Binder designs against S-adenosylmethionine decarboxylase

The target is S-adenosylmethionine decarboxylase from Chlamydiota: MFKNLFLISTISSKKLDDEVVGRYTEENPWGMNCSIDLYEADPKLIKDIEYVKKFMKDLVKSINMKAYGEPVVVHFGDIPRVAGISAMQLIETSSITAHFADATNSVHIDIFSCSSFRPHKAALFCKKYFKAEEERISPVIFRF

The starting design is a 74-residue minibinder: MSEAEEKLIKVLRDRGVDPDYVLARLRALARKHGKDAEEVIDIHLYVVEIFEAEPGFDQLVEQILDELDEYLGQ

Co-folded model of the target and the binder:
């Protein structure tokens, strides 16, 4: 029974992603974006600058894009409510930004892509990467 | 060769896993359960891409193949 719980839920996410990709093909927009939020992430991982640098590169690959240059990763600590690592990765005509919150152990990721990607797959990838307990995605927005 | 098959081969090679072996297993699973081979390959690709960056990828690939066998038999 428990053996197949991950695979069954993952296949459900695939069905949702297939619908998104299908609508992208039909509507043929310039691009698309969505936001991914993670909750109860591992506090050691979200504070590790080198881990976040690797994550940004790996996320770009996981959505079948090619990074332009190195990711920018900086810790900001002056305002406790929002203190944490901020990261950005440029992709040709696309971008990923991420903010890692020290106070709440949350991660807030925005993906803007000039081609279709699978937002549920990306959210599961991010969730696993930071060992988060919960993920959430925004509605997908097609950009005409 | 399909786009899903090409992508799966690249993911597997990049992580040192023999793509011929995995594709043969997936086609055998499709035949065993009367499923479309392309659909089975596409499912496998989706799952392995979620775990692409994890250590122990080769053991994970084997686990996913076993779980897929159980899933398709339902």
């Amino acid at each position: 029974m428990f053996k197949n719980l991950f695979l069954i839920s993952t296949i459900s996410s695939k069905k949702l992603d297939d619908e998104v990709v299908g609508r992208y093909t039909e509507e043929n927009p310039w691009g698309m974006n969505c936001s991914i939020d993670l909750y109860e992430a591992d506090p050691k991982l979200i504070k590790d600058i080198e881990y976040v640098k690797k994550f940004m590169k790996d996320l770009v690959k996981s959505i079948n894009m090619k990074a332009y240059g190195e990711p920018v990763v900086v810790h900001f600590g002056d305002i406790p409510r929002v203190a944490g690592i901020s990261a950005m990765q440029l992709i040709e005509t696309s971008s990923i930004t991420a903010h890692f919150a020290d106070a709440t152990n949350s991660v807030h990721i925005d993906i803007f892509s000039c081609s279709s990607f699978r937002p549920h797959k990306a959210a599961l990838f991010c969730k696993k990467y930071f060992k988060a307990e919960e993920e959430r995605i925004s509605p997908v927005i097609f950009r005409f | 060769m399909s786009e899903a098959e090409e992508k799966l081969i690249k993911v597997l090679r990049d992580r040192g896993v023999d793509p011929d072996y995995v594709l043969a297993r997936l086609r055998a699973l499709a035949r065993k359960h009367g499923k479309d081979a392309e659909e089975v390959i596409d499912i496998h690709l989706y799952v392995v891409e979620i775990f692409e960056a994890e250590p122990g990828f080769d053991q994970l690939v084997e686990q996913i193949l076993d779980e897929l066998d159980e899933y398709l038999g339902q």

All structures and binding effects described here are computed predictions, not measurements.

The first design puts leucine in place of Ile43 and isoleucine in place of Glu49, both on the binder's third helix. Predicted binding worsens sharply, and no reliable placement on the target emerges. In the starting design, Ile43 rests against the target's Ile11 and Lys14, and Glu49 forms a salt bridge with its Lys121. Isoleucine cannot supply that charge, which may explain the loss, though the two swaps cannot be separated.

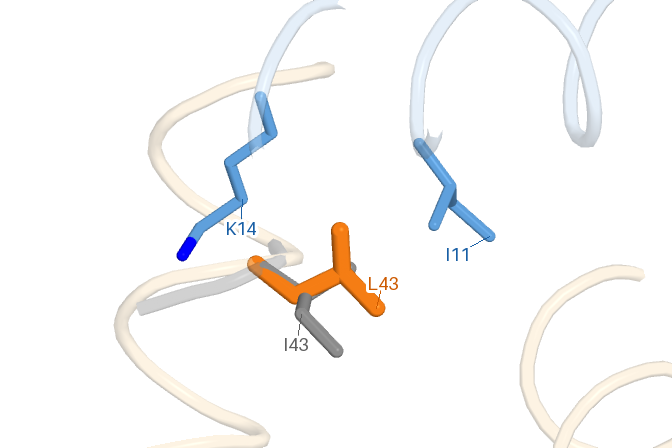
Leucine in place of Ile43 near target Ile11 and Lys14, with the old side chain gray, the new one orange and target residues blue. Each close-up shows one of several predicted models, with close polar atoms joined by dashes; only those that persist from model to model count as bonds in the text.

Asparagine in place of Asp42, valine in place of Ile50 and tyrosine in place of Phe51, on the same helix, would make binding weaker on this prediction. Neutral Asn42 gives up a salt bridge to the target's Lys14, a plausible cost. Val50 keeps contact with target Leu124 but not Lys121, while Tyr51 meets target Phe6 and Lys128 as phenylalanine does.

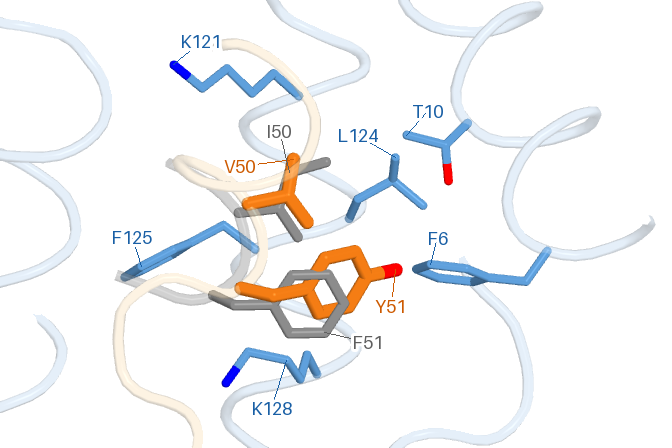
Valine in place of Ile50 and tyrosine in place of Phe51, near target Phe6, Leu124 and Lys128.

With arginine in place of Lys7 on the first helix and arginine in place of Glu54 in a loop, the predicted effect is favorable. Lys7 only grazes the target's Asn64, whereas the longer arginine hydrogen-bonds to it. Arg54 loses the salt bridge to target Lys128, and the binder's Ile50 slips off target Lys121, so Arg7 seems the likelier source of the gain. Both swaps are carried forward.

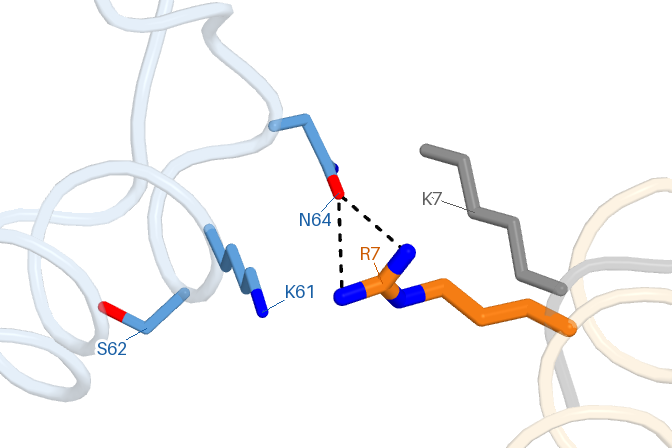
Arginine in place of Lys7, beside target Lys61, Ser62 and Asn64.

The complex bearing leucine in place of Tyr46, glutamine in place of Glu67 and isoleucine in place of Leu68 is likely far looser than with the best design so far, and its geometry is uncertain. Tyr46, on the third helix, nestles among the target's Thr10, Ser13, Lys14, Asp17, Arg118 and Lys121, hydrogen-bonding to Asp17 and to the target backbone. A leucine side chain can make none of those bonds, probably the main loss. On the fourth helix, Glu67 bonds to the backbone of target Phe2, while Leu68 hardly reaches target Leu7.

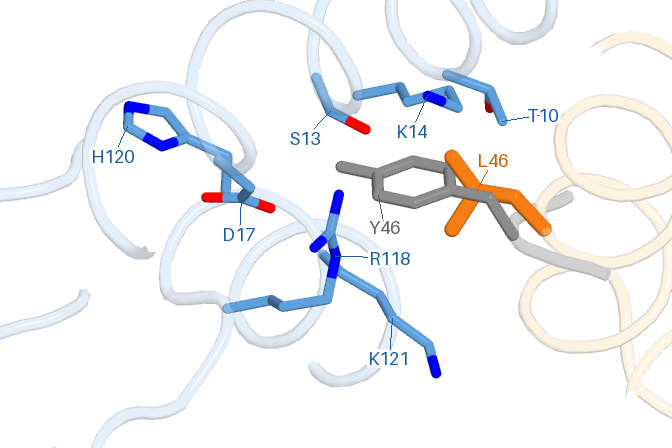
Leucine in place of Tyr46, among target Lys14, Asp17, Arg118 and Lys121.

Carrying leucine in place of Glu52, methionine in place of Leu60 and tyrosines in place of Gln63 and Glu67, the binder is expected to attach much less firmly. Loop residue Glu52 and fourth-helix Leu60 have no lasting target contacts to lose, but Gln63 and Glu67 both lie against the target's Phe2. Two new rings might crowd that spot, although there is no dependable model of the complex to check.

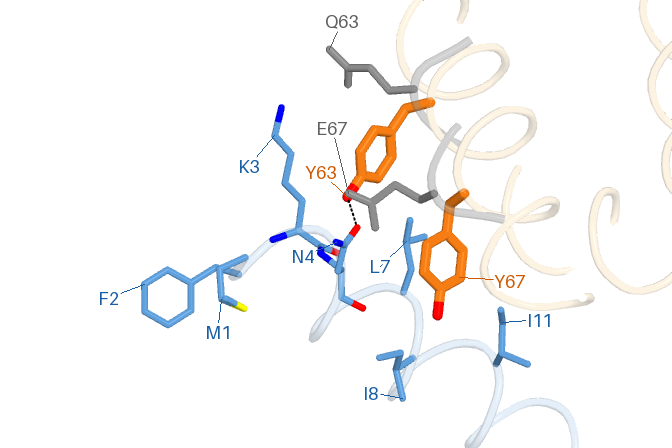
Tyrosines in place of Gln63 and Glu67, near target Phe2, Lys3 and Leu7.

Swapping in tyrosine for Val47, tryptophan for Leu60 and leucine for Glu67 leaves a far weaker predicted binder. Val47, on the third helix, only brushes the target, while Tyr47 presses on its Leu7, Thr10 and Ile11 and bonds to its backbone. Yet the binder's Asp42 and Ile43 lose their packing against target Lys14 and Ile11, respectively, suggesting that the ring displaces its neighbors. Leu67 also drops the bond to target Phe2, and Trp60 finds no steady partner.

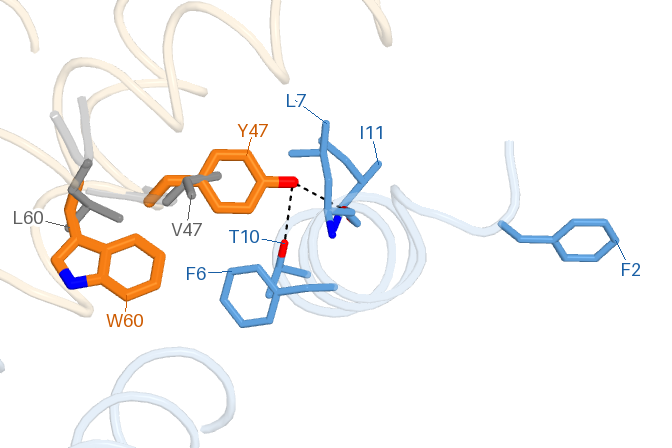
Tyrosine in place of Val47 and tryptophan in place of Leu60, with target Leu7, Thr10 and Ile11.

The next design has valine in place of Ile50, leucine in place of Phe51, tyrosine in place of Glu52 and glutamate in place of Arg54: predicted binding improves. Val50 adds the target's Phe6 to its contact with Leu124, and Leu51 retains target Phe6 and Lys128. In the loop, Tyr52 now reaches target Asp58 and Lys61, and Glu54 returns to target Lys128. The binder's Val47 and Ile64 also gain contacts, so the smaller side chains may let it settle closer. All four swaps are kept, with no way to credit one alone.

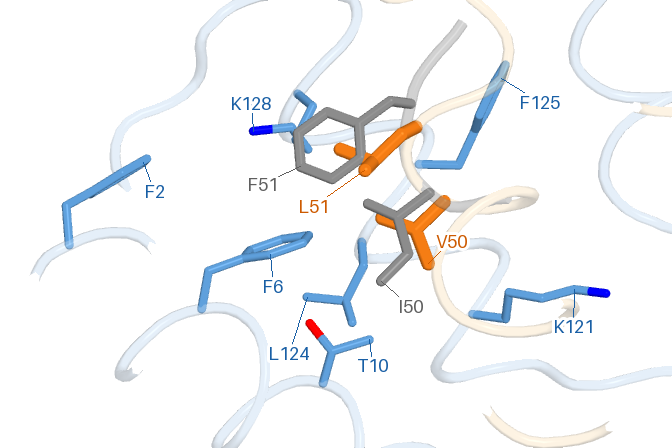
Valine in place of Ile50 and leucine in place of Phe51, near target Phe6, Leu124 and Lys128.

Arginine in place of Glu49, aspartate in place of Leu60, proline in place of Leu68 and asparagine in place of Glu70 would make modelled binding much weaker, with no trustworthy bound arrangement. Arginine puts a positive charge where Glu49 pairs with the target's Lys121. Proline and a new charge at a leucine position may also unsettle the fourth helix, from which Glu70 hydrogen-bonds to target Asn4.

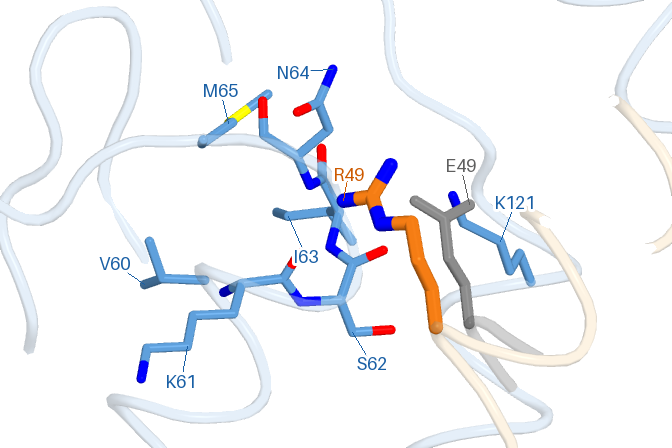
Arginine in place of Glu49, overlaid on the earlier design's pose near target Ser62 and Lys121.

For lysine in place of Tyr46, threonine in place of Glu49 and aspartates in place of Glu67 and Tyr71, the computed effect is strongly unfavorable. The binder has no clear position on the target. The swaps remove Tyr46's hydrogen bonds, Glu49's salt bridge and the ring with which Tyr71 covers target Leu7 and Ile11, any of which could matter. Glu67 has only glancing contacts to lose.

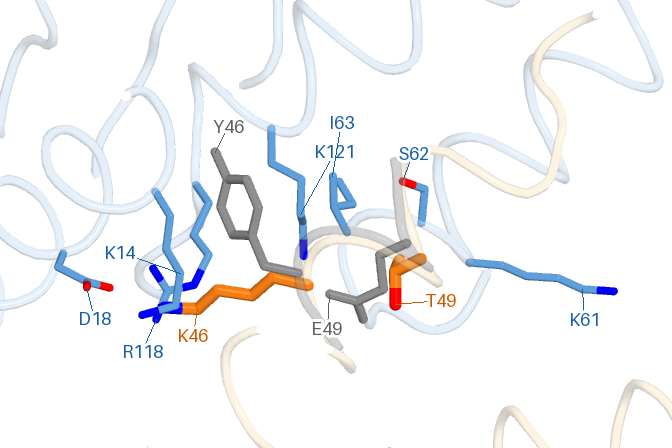
Lysine in place of Tyr46 and threonine in place of Glu49, overlaid on the earlier design's pose near target Lys14, Arg118 and Lys121.

The complex with valine in place of Ala4, glutamate in place of Lys10 and aspartate in place of Glu67 is predicted to be tighter than with the best design so far. The shorter Asp67 sits against the target's Phe2 and hydrogen-bonds to its Asn4. The binder's Glu70 and Tyr71 also gather on Phe2, though its Ile64 leaves target Phe6. On the first helix, Val4 stays out of the interface and Glu10 only skims target Asn64. The visible gains center on the fourth helix, but the cause is not isolated. All three swaps are carried forward.

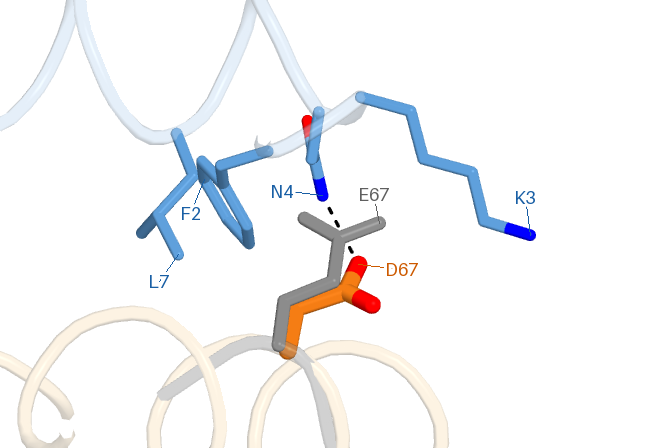
Aspartate in place of Glu67, beside target Phe2, Lys3, Asn4 and Leu7.

Carrying threonine in place of Arg7, tyrosine in place of Val47 and aspartate in place of Tyr52, the binder is predicted to attach far less firmly. Thr7 loses arginine's hydrogen bonds to the target's Asn64 and Lys61 backbone, and Asp52 leaves target Asp58 and Lys61, perhaps repelled by the former. Tyr47 again makes fuller contact than valine, here with target Phe6, Leu7 and Thr10, without rescuing the design.

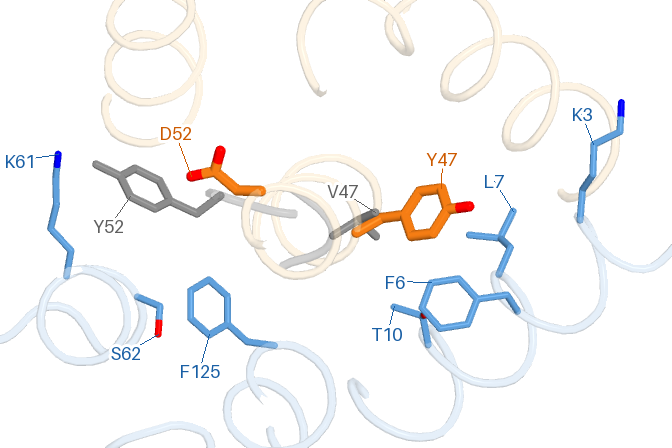
Tyrosine in place of Val47 and aspartate in place of Tyr52, with target Phe6, Thr10, Lys61 and Phe125.

Swapping in glutamate for Tyr46, serine for Glu54 and aspartate for Glu70 is expected to leave a much weaker binder. Glu46 gains a salt bridge to the target's Arg118, but forfeits tyrosine's hydrogen bonds and brings a negative charge close to target Asp17. That looks like a poor exchange. The shorter Ser54 scarcely reaches target Lys128, and Asp70 lets go of target Phe2.

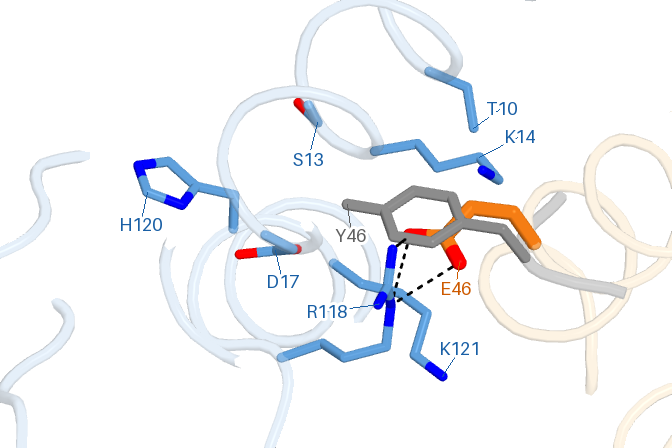
Glutamate in place of Tyr46, among target Asp17, Arg118 and Lys121.

Another design puts histidine in place of Ile43, lysine in place of Glu49, isoleucine in place of Ala53 and phenylalanine in place of Tyr71. Predicted binding worsens greatly, leaving no credible model of the complex. Lysine reverses the charge facing the target's Lys121, and histidine brings polarity to a hydrophobic contact with its Ile11. Loop residue Ala53 fits against target Asp58, Phe125 and Tyr129, where isoleucine may be too bulky. Phe71 at least preserves an aromatic ring.

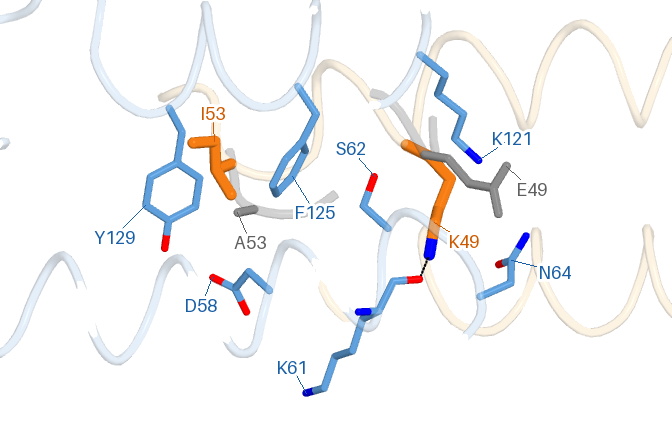
Lysine in place of Glu49 and isoleucine in place of Ala53, near target Asp58, Lys121, Phe125 and Tyr129.

On this prediction, leucine in place of Val50 and glutamate in place of Asp67 would make binding weaker. Leu50 keeps valine's partners and adds the target's Phe125, but the binder's Tyr52 parts from target Asp58, as though the larger side chain props the surfaces apart. Glu67 loses the hydrogen bond to target Asn4, and binder positions 67, 70 and 71 all release target Phe2. Either swap could contribute.

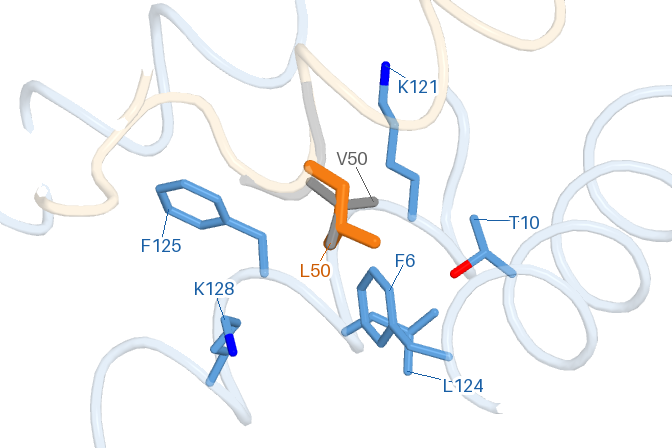
Leucine in place of Val50, near target Phe6, Lys121, Leu124 and Phe125.

With lysine in place of Glu6, glutamate in place of Asp14, isoleucine in place of Val50 and serine in place of Glu54, the modelled effect is unfavorable. The two first-helix positions have little or no target contact either way. More telling, perhaps, is that Ile50 and its neighbor Leu51 both lose the target's Phe6, while Ser54 nearly loses its Lys128. Once more the binder's Tyr52 separates from target Asp58.

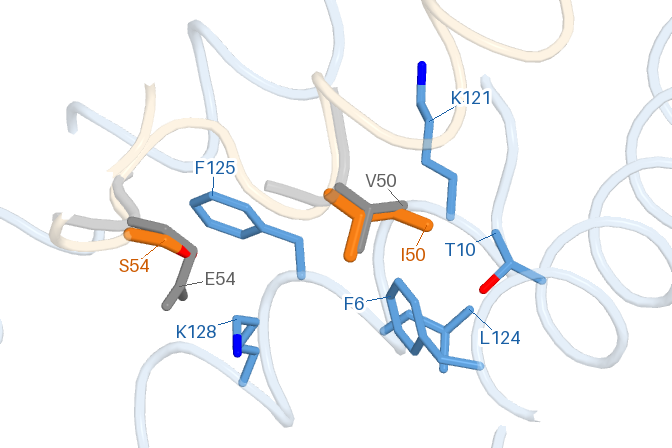
Isoleucine in place of Val50 and serine in place of Glu54, near target Phe6, Leu124 and Lys128.

The modelled complex bearing aspartate in place of Tyr46, tryptophan in place of Tyr52 and histidine in place of Glu70 is likely far looser than with the best design so far. Each new residue gains something: Asp46 a salt bridge to the target's Lys121, Trp52 contact with its Phe125, and His70 a hydrogen bond to its Asn4. These apparently cannot offset losing Tyr46's hydrogen bonds, along with the bond from the binder's Arg7 to the backbone of target Lys61.

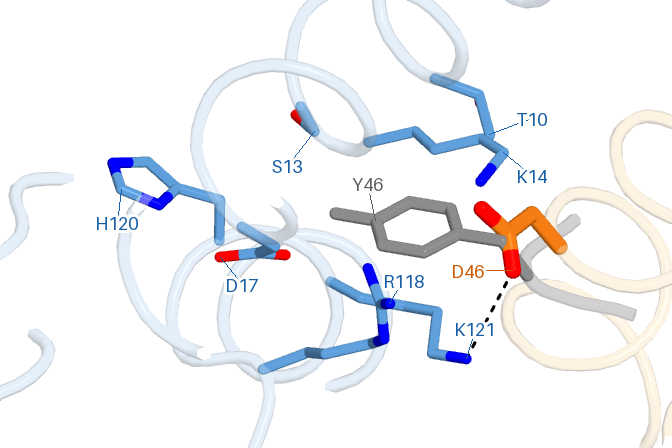
Aspartate in place of Tyr46, among target Thr10, Lys14, Asp17 and Lys121.

Carrying asparagine in place of Tyr46, tyrosine in place of Val50, phenylalanine in place of Glu70 and tryptophan in place of Tyr71, the binder is expected to attach much less firmly. It shifts on the target, and Tyr50 takes over much of Tyr46's site, including the hydrogen bond to target Asp17. Asn46 retains only target Lys14, while Phe70 and Trp71 find hydrophobic partners near the target's amino terminus. The binder's Arg7 and Asp42 lose contacts, suggesting that filling the tyrosine site from another position misaligns the rest.

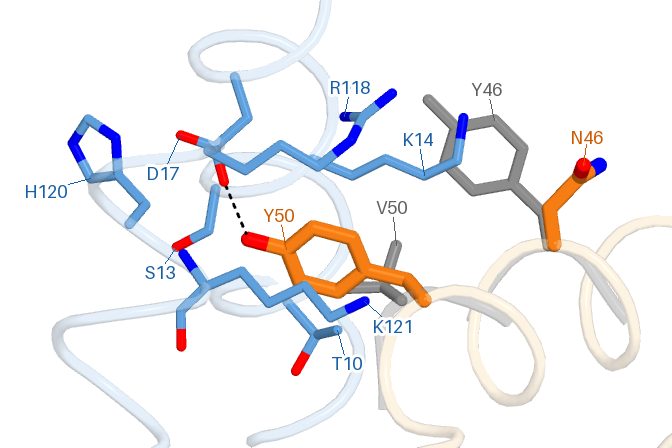
Tyrosine in place of Val50 and asparagine in place of Tyr46, with the old binder overlaid on the new pose near target Lys14, Asp17 and Lys121.

Swapping in threonine for Arg7, tryptophan for Asp14, tyrosine for Val50 and methionine for Leu51 leaves a far weaker predicted binder. With Tyr46 present, Tyr50 stays at valine's site and spreads to the target's Thr10, Phe125 and Lys128, while the binder's Tyr52 and Glu70 lose target Asp58 and Phe2, respectively. Thr7 gives up arginine's hydrogen bonds, and Trp14 and Met51 keep their predecessors' contacts. Crowding at position 50 and the loss of Arg7 are both plausible causes.

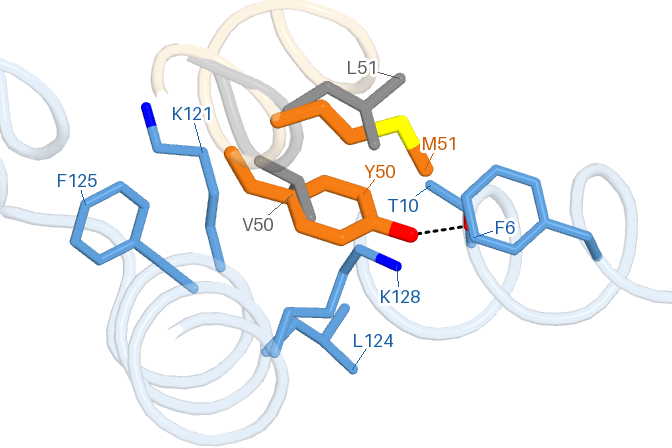
Tyrosine in place of Val50 and methionine in place of Leu51, near target Phe6, Thr10, Phe125 and Lys128.

With arginine in place of Glu6, phenylalanine in place of His44, asparagine in place of Gly56 and glutamate in place of Asp67, predicted binding roughly holds, and the swaps are not kept. The first three, in the first helix, third helix and a loop, make no steady target contact before or after. Glu67 loses the hydrogen bond to target Asn4, and positions 67, 70 and 71 again release target Phe2. Those contacts therefore seem dispensable, which points to Leu50 as the likelier liability in its earlier pairing with Glu67.

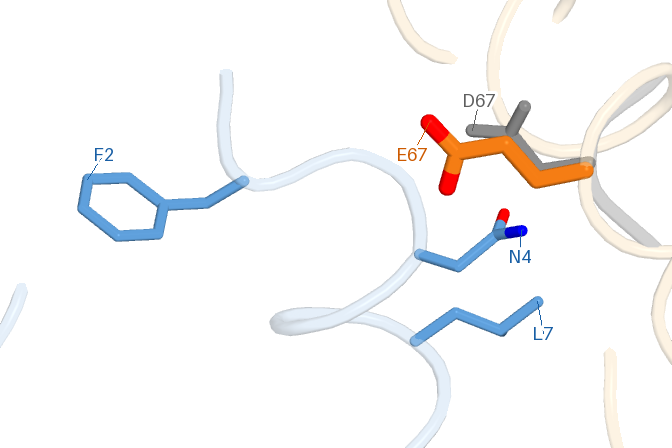
Glutamate in place of Asp67, beside target Phe2, Asn4 and Leu7.

The best design overall differs from the start by Val4, Arg7, Glu10, Val50, Leu51, Tyr52 and Asp67. It is predicted to bind far better, with a confidently modelled interface.

Its sequence is: MSEVEERLIEVLRDRGVDPDYVLARLRALARKHGKDAEEVIDIHLYVVEVLYAEPGFDQLVEQILDDLDEYLGQ

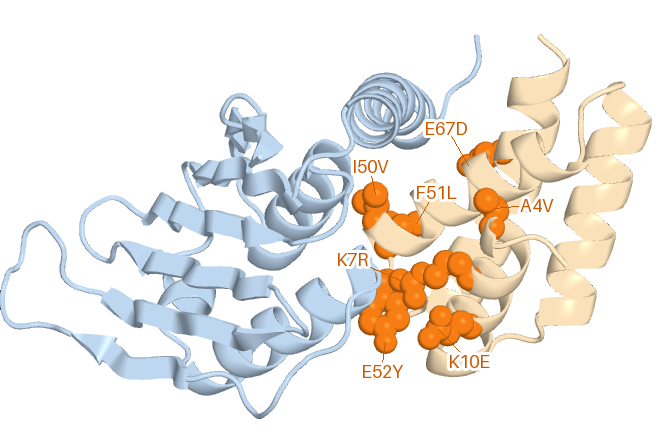
The whole final complex, with the target pale blue, the binder pale orange and side chains that differ from the start as orange spheres.

The predictions favor a binder whose third helix carries the interface, centered on tyrosine at position 46. Its ring lies among the target's Lys14, Arg118 and Lys121, and it hydrogen-bonds to target Asp17 and the nearby backbone. Acidic residues at binder positions 42 and 49 pair with those two lysines, and isoleucine at 43 covers target Ile11. Modest hydrophobic side chains, valine at 50 and leucine at 51, appear to suit the target patch around Phe6 and Leu124.

Around that core, the predictions favor arginine at binder position 7 for target Lys61 and Asn64, and a loop with tyrosine at 52, alanine at 53 and glutamate at 54 facing target Asp58, Phe125 and Lys128. Position 67 seems to accept either acidic residue, and tyrosine at 71 adds cover for target Ile11.

The changes to avoid, judging from designs that each combine several swaps, are replacing Tyr46, removing or reversing the charge at 49, shortening Arg7 and adding bulk at 47 or 50. In these models, larger side chains at those two positions often touch more of the target while the binder loses contacts elsewhere.